# Refining a helical minibinder against a DUF3253 protein

An isoleucine on a target loop is the landmark of this site, with binder side chains gathered around it. The target is a DUF3253 domain-containing protein from Hyphomicrobiales, and the binder is a 94-residue minibinder.

Target sequence: MSDTPAPDAADGIAELIATMIAERGADKTVCPSEVARAIAGPDETKWRLLMHPIRVEAVKMAKAGALTIRRKGRVVDPDGFKGIYRLGAASESAAAPEEIDEAGAGNSASVRPLSQ

Starting binder: SLIEEFLDITYRVLLIFILQYEGSGTRVFREMKRTARRARRYMREGISRRELRELLRAVGYILRELEKDMRENPVGDDVERLYRRLKRVYRRLQ

Predicted complex (target, then binder):
């Protein structure tokens, strides 16, 4: 069993990440190991196995505008960051204007990536 | 033993951090991967005094780099406890 987790397992990770970010508050962040521990409990030999699936899901969520990946307190490119990272709330300016009532999906202005 | 504890805690801590540096071309990422593989092998096969000295140098470099990154990017309490344990064991072997 070395494959990517089943879709409902990935949905569970995404839901927990979103919940933990919301609970932490807009001006604070969550580290990935907190998410891993919340899923697998306190045994590091078990929660460390989730560090990769959590990173995969966090990157997907960041690309979709559902959260930000941060380093040094700054939002970073989810495809180009390296090193220790934290998970923060989505940027309000990037998320709010482009997704509301975009009925003509074919020619919309692109949703711009978050930047700081 | 202290050496066995050092090999075990080195392996465990580096596994946690390796994925956070995944895809980077950085020297610290390459060194973490190499060092974790060596620690795992030495746990299985034993370690010589020369090999231990070389491993301690690699761990020292990694700890300095992780300390810099952690200063600006706080880690969770569980990770910090494991990291501090590695530092303590490393210092005792100096």
């Amino acid at each position: 069993m070395s494959d990517t987790p089943a879709p409902d397992a990935a949905d569970g990770i995404a839901e927990l990440i979103a919940t933990m970010i919301a609970e932490r508050g807009a001006d604070k962040t969550v580290c990935p190991s907190e998410v891993a521990r919340a899923i697998a409990g306190p045994d590091e030999t078990k929660w460390r196995l989730l560090m990769h699936p959590i990173r995969v899901e966090a990157v997907k969520m960041a690309k979709a505008g559902a959260l930000t990946i941060r380093r040094k307190g700054r939002v970073v490119d989810p495809d180009g960051f390296k090193g220790i990272y934290r998970l923060g709330a989505a940027s309000e300016s990037a998320a709010a204007p482009e997704e509301i009532d975009e009925a003509g999906a074919g020619n919309s202005a692109s949703v711009r990536p978050l930047s700081q | 033993s202290l050496i066995e504890e050092f090999l075990d805690i080195t392996y465990r801590v580096l596994l946690i951090f390796i994925l956070q540096y995944e895809g980077s071309g950085t020297r610290v990422f390459r060194e973490m991967k190499r060092t974790a593989r060596r620690a795992r092998r030495y746990m299985r096969e034993g370690i010589s005094r020369r090999e231990l000295r070389e491993l301690l140098r690699a761990v020292g470099y990694i700890l300095r780099e992780l300390e810099k990154d952690m200063r600006e990017n706080p880690v969770g309490d569980d990770v910090e406890r494991l990291y501090r344990r590695l530092k303590r064991v490393y210092r005792r072997l100096q």

All structures and outcomes here come from comparing computationally predicted interfaces, and none is measured.

That isoleucine is the target's I84, met by binder residues F17, D69, M70, N73 and V75. The binder's first helix also lies against the target's W47, R48, M51 and H52. Each trial changes the parent, meaning the best binder so far.

## Trial 1: Q20→H and L82→H

With Q20→H in helix 1 and L82→H in helix 4, predicted binding is much weaker. H20 still touches the target's M51 and reaches I84, but its backbone hydrogen bond moves from G83 to R55. H82 keeps leucine's contact with the target's E44 and adds a hydrogen bond. These contacts do not readily explain the loss, and neither change can be blamed alone. The parent stays.

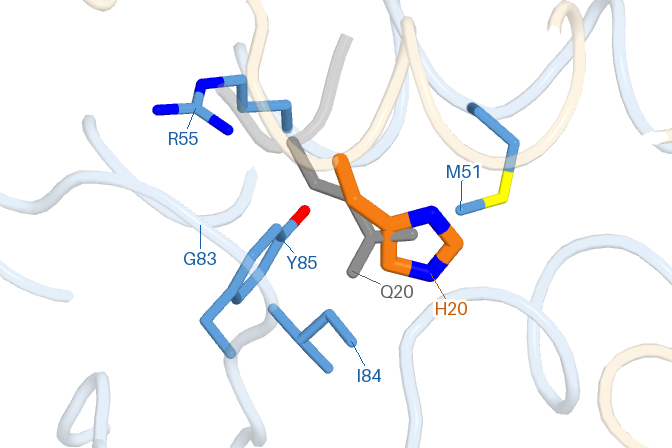
Q20→H, with the old side chain in gray, the new one in orange, and target residues M51, R55, G83, I84 and Y85 in blue. Only one of the repeated predictions is pictured each time, with dashes for its possible hydrogen bonds; the discussion ignores those that don't recur across predictions.

## Trial 2: T26→D

T26→D, in the loop after helix 1, is expected to reduce affinity. Both side chains only graze the target's K82, so the contacts leave this unexplained. An acid placed near a lysine does not guarantee a salt bridge, and T26 is retained.

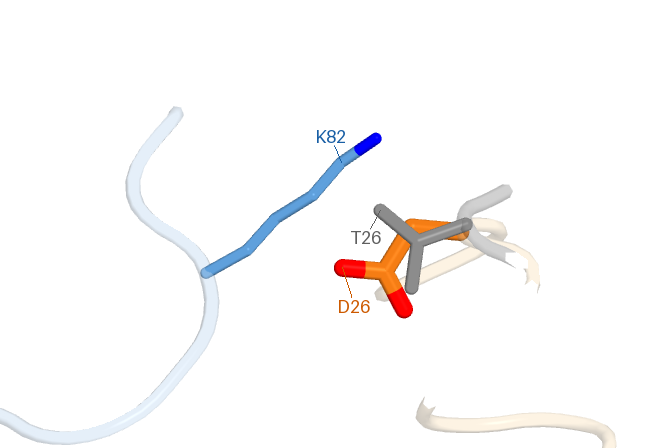
T26→D beside the target's K82.

## Trial 3: Y21→T

Y21→T in helix 1 lowers predicted affinity sharply. Tyrosine rests against the target's G83, while threonine touches both G83 and I84, but the binder shifts position. Its R12 loses a salt bridge to the target's E44, and its Q20 loses the backbone hydrogen bond to G83. Glycine leaves backbone exposed for a flat ring to lie on, so tyrosine may help seat the helix. The change is dropped.

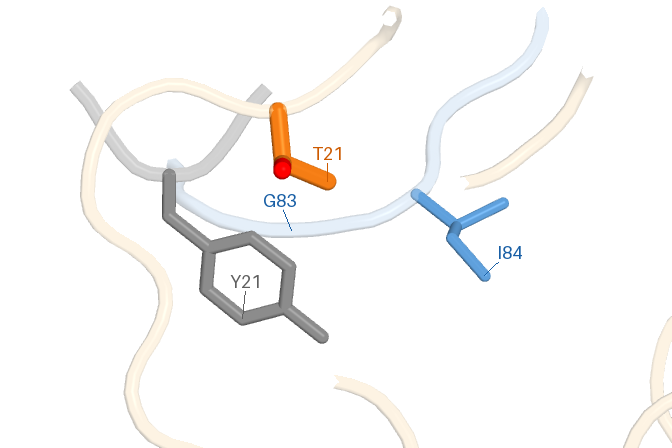
Y21→T with target residues G83 and I84.

## Trial 4: L19→T

L19→T in helix 1 is expected to enhance affinity. Leucine contacts the target's M51 and H52, whereas the smaller threonine touches only M51. The binder's E22 gains a hydrogen bond to H52, suggesting that less bulk lets neighboring residues settle more favorably. This design becomes the parent.

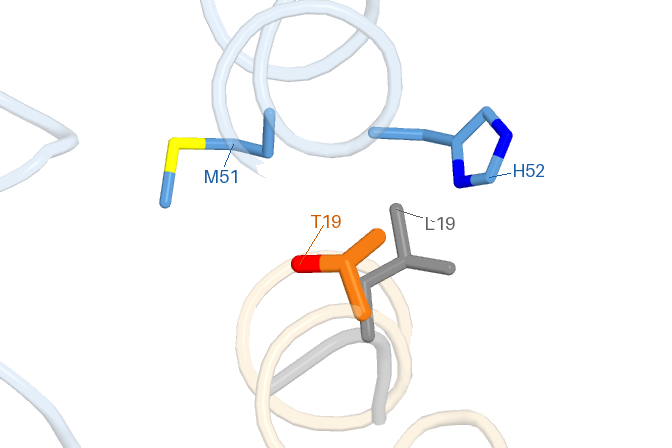
L19→T with target residues M51 and H52.

## Trial 5: Y21→T with T19 present

On the new parent, Y21→T gives weaker predicted binding. Threonine still meets the target's G83, but the binder's Q20 loses its backbone hydrogen bond there, along with its packing against I84 and Y85. Again the disturbance shows up beyond the changed residue, and Y21 stays.

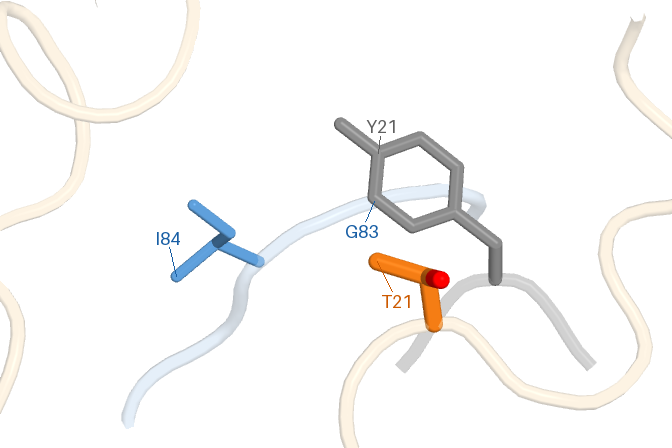
Y21→T near the target's G83 and I84.

## Trial 6: E22→D

E22→D, just past helix 1, leaves predicted affinity about the same. The hydrogen bond to the target's H52 gives way to one between the residue's backbone and the target's R55, plausibly an even trade. The parent keeps E22.

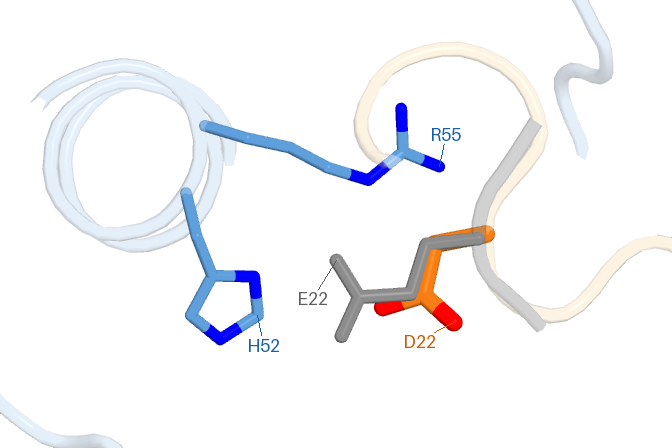
E22→D with target residues H52 and R55.

## Trial 7: L15→Y and N73→I

Together, L15→Y in helix 1 and N73→I in the loop after helix 3 make little difference to predicted binding. Y15 stays against the target's R48 and adds L49. I73 cannot make asparagine's hydrogen bond to the target's K72 backbone, but packs against K72 and R86 as well as R71 and I84. The binder's E72 also loses its salt bridge. Added packing may offset lost polar contacts, and neither change is carried forward.

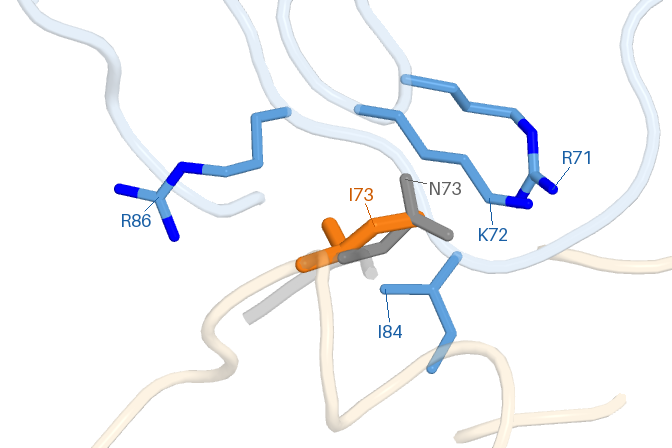
N73→I among target residues R71, K72, I84 and R86.

## Trial 8: Y21→L

Y21→L is expected to hurt binding. Leucine touches the target's G83 and I84, yet two hydrogen bonds disappear: binder Q20 to target G83, and binder E22 to target H52. Hydrophobicity alone seems a poor substitute for tyrosine's shape, and the parent stands.

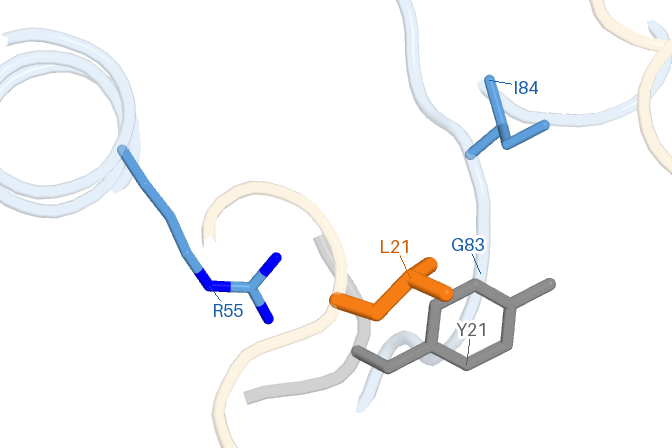
Y21→L with target residues R55, G83 and I84.

## Trial 9: I16→V and N73→M

Pairing I16→V in helix 1 with the loop change N73→M makes predicted affinity much lower. V16 retains contact with the target's W47 and R48. M73 spreads across more of the target, including Y85 and R86, but gives up the hydrogen bond to the K72 backbone. Meanwhile the target's I84 loses its backbone hydrogen bond with binder D69 and its packing with binder M70. A loosened hold on I84 could explain the result, though the two changes are not separated. Both are discarded.

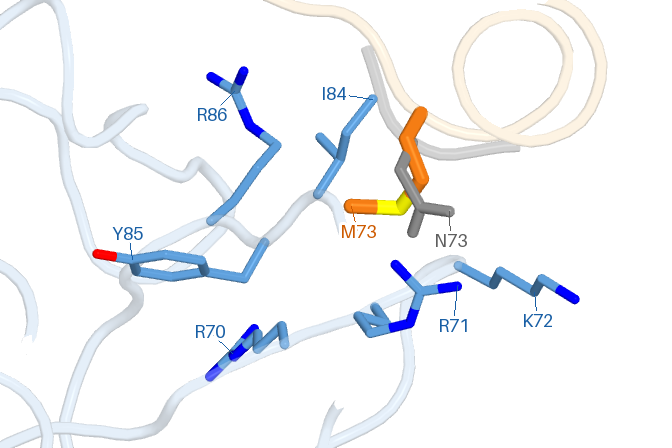
N73→M with target residues R70, R71, K72, I84, Y85 and R86.

## Trial 10: T19→G and Q20→M

With T19→G and Q20→M, neighbors in helix 1, predicted binding is stronger. Glycine all but gives up threonine's contact with the target's M51. M20 now packs against M51 and P32 while keeping glutamine's contacts with I84, Y85 and R55, although the backbone hydrogen bond to G83 goes. Flexible, nonpolar methionine plausibly suits this hydrophobic patch, and glycine may give it room, but the credit belongs to the pair. Both enter the parent.

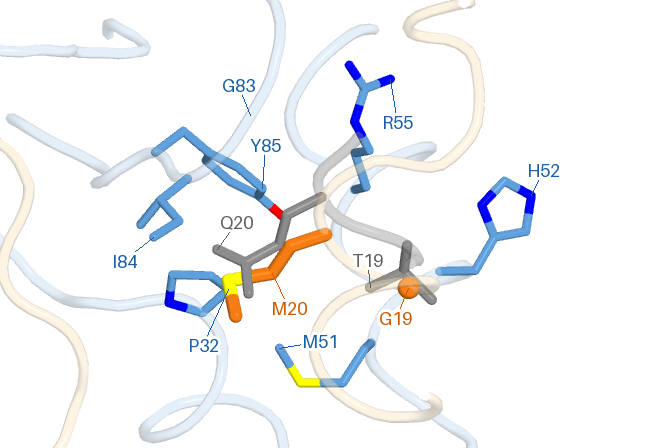
T19→G and Q20→M with target residues P32, M51, H52, R55, G83, I84 and Y85.

## Trial 11: Y21→A

Y21→A is expected to reduce affinity. In this parent, tyrosine lies against the target's G83 and I84, whereas alanine only brushes G83 and R55. The binder's M20 also loses the target's P32, which fits the idea that the ring helps position its neighbor. Y21 remains.

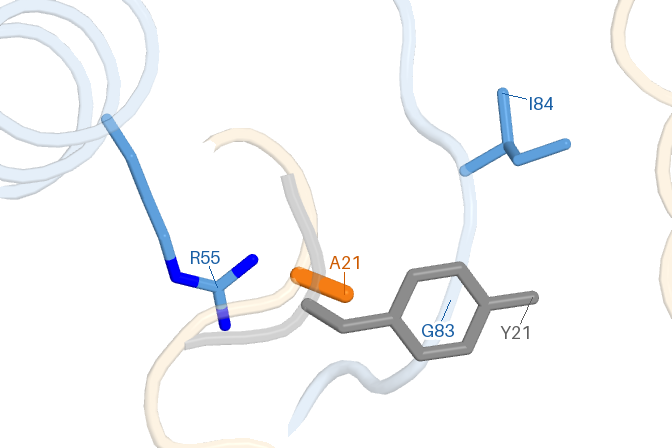
Y21→A beside the target's R55, G83 and I84.

## Trial 12: T26→Y and V75→S

The loop changes T26→Y and V75→S are expected to hurt binding severely. In the parent, T26 touches the target's K82 and V75 touches its I84. The variant cannot be placed reliably on the target, so there are no new contacts to read. Crowding near K82 or lost hydrophobic cover on I84 is possible, but both are guesses. The parent is unchanged.

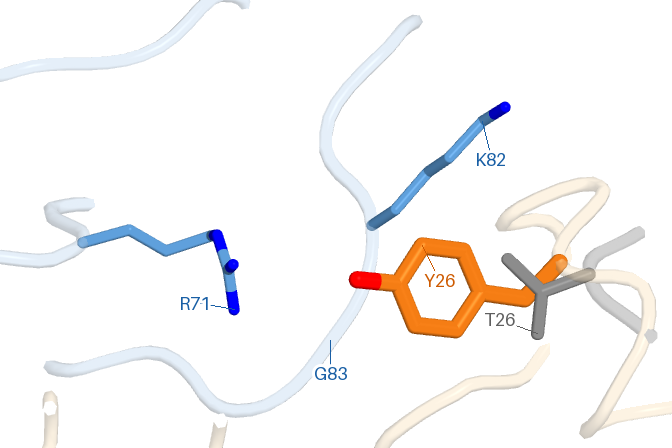
T26→Y with target residues R71, K82 and G83.

## Trial 13: R12→D and Y21→S

After R12→D and Y21→S in helix 1, predicted affinity is far lower. No trustworthy arrangement of the complex emerges. The parent's R12 sits near the target's like-charged R48 but forms a salt bridge with E44, which aspartate would probably repel. Serine also removes the ring from the target's G83 and I84. Either could contribute, and neither is kept.

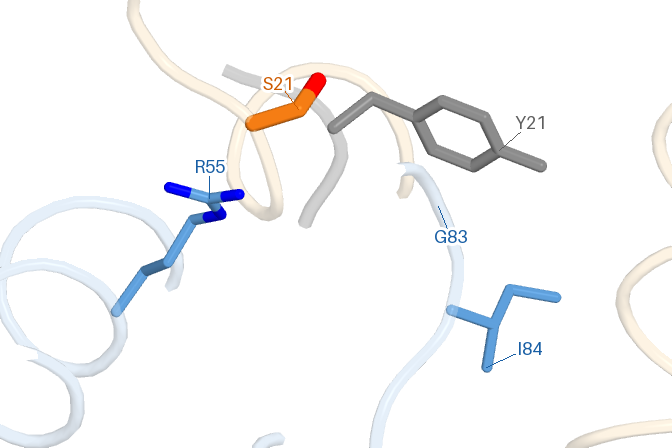
Y21→S, laid onto the parent's pose, with target residues R55, G83 and I84.

## Trial 14: G19→A and P74→Q

G19→A in helix 1 and the loop change P74→Q leave predicted binding essentially level. Alanine's methyl group packs against the target's M51 and H52, which glycine scarcely reaches. Q74 preserves the hydrogen bond to the target's R86, which uses the binder's backbone and so need not depend on proline. The parent retains G19 and P74.

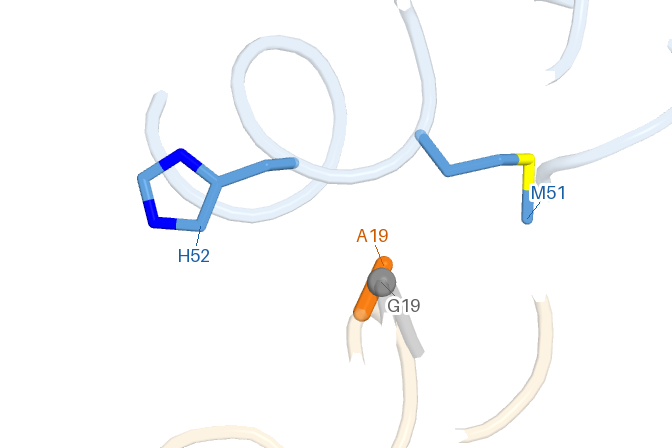
G19→A with target residues M51 and H52.

## Trial 15: E72→L and L82→F

Combining E72→L in helix 3 with L82→F in helix 4 weakens predicted binding. L72 still lies against the target's K72 but cannot form glutamate's salt bridge. F82 keeps contact with the target's E44 and adds W47. The lost charge pair may matter, although it also vanishes in trial 7 without a net cost. Both changes are set aside.

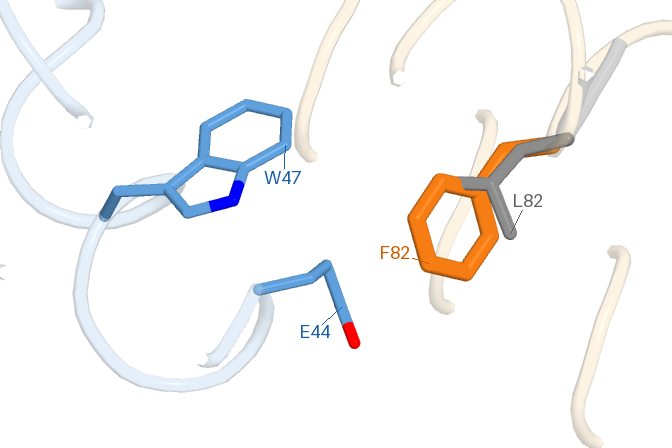
L82→F with target residues E44 and W47.

## Trial 16: L15→Q and G76→A

L15→Q in helix 1 and G76→A in the loop before helix 4 are expected neither to help nor to hurt overall. Glutamine largely lets go of the target's R48, and the binder's M20 loses the target's P32. Alanine meets the target's C31 more fully than glycine does, perhaps compensating. The parent stays.

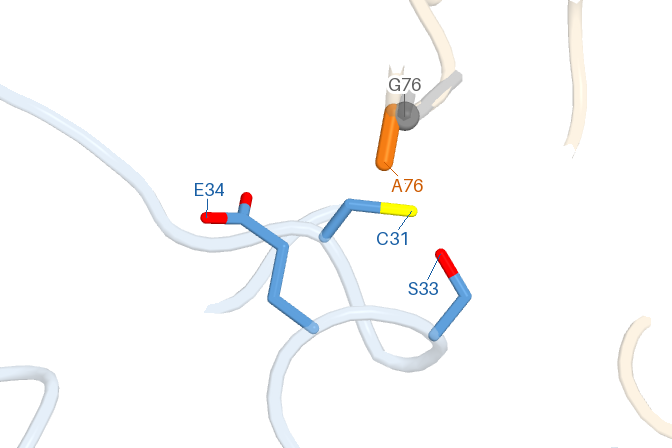
G76→A with target residues C31, S33 and E34.

## The final design: L19→G and Q20→M

The best design is the one from trial 10. It differs from the start by L19→G and Q20→M, its predicted binding is much stronger, and its interface is modelled with confidence.

Final binder: SLIEEFLDITYRVLLIFIGMYEGSGTRVFREMKRTARRARRYMREGISRRELRELLRAVGYILRELEKDMRENPVGDDVERLYRRLKRVYRRLQ

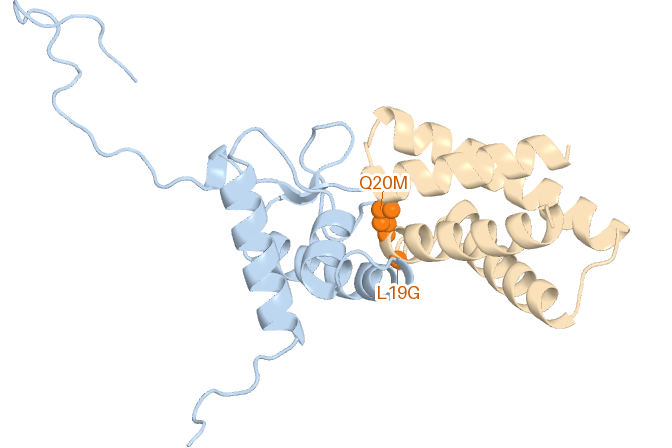
The final complex, with the target in pale blue, the binder in pale orange, and side chains that differ from the start as orange spheres.

## What this target wants from a binder

The predictions favor a small residue at binder position 19 together with methionine at 20, which reaches the target's P32, M51, I84 and Y85. At 21 they favor tyrosine against the target's G83 and I84, since threonine, leucine and alanine each lower predicted affinity.

The favored design also surrounds the target's I84 with nonpolar F17, M70 and V75, while binder D69 and N73 hydrogen bond to the nearby target backbone. Binder I16 and V79 cover the target's W47. Salt bridges join binder R12, D69, E72 and D78 to target E44, R71, K72 and R37, respectively. None of these binder positions is changed alone, so their individual importance is inferred.

The predictions argue against leucine at 19, aspartate at 26 and removing the ring at 21. They also counsel caution about trading polar contacts for extra packing, because a side chain that touches more of the target does not necessarily raise predicted affinity.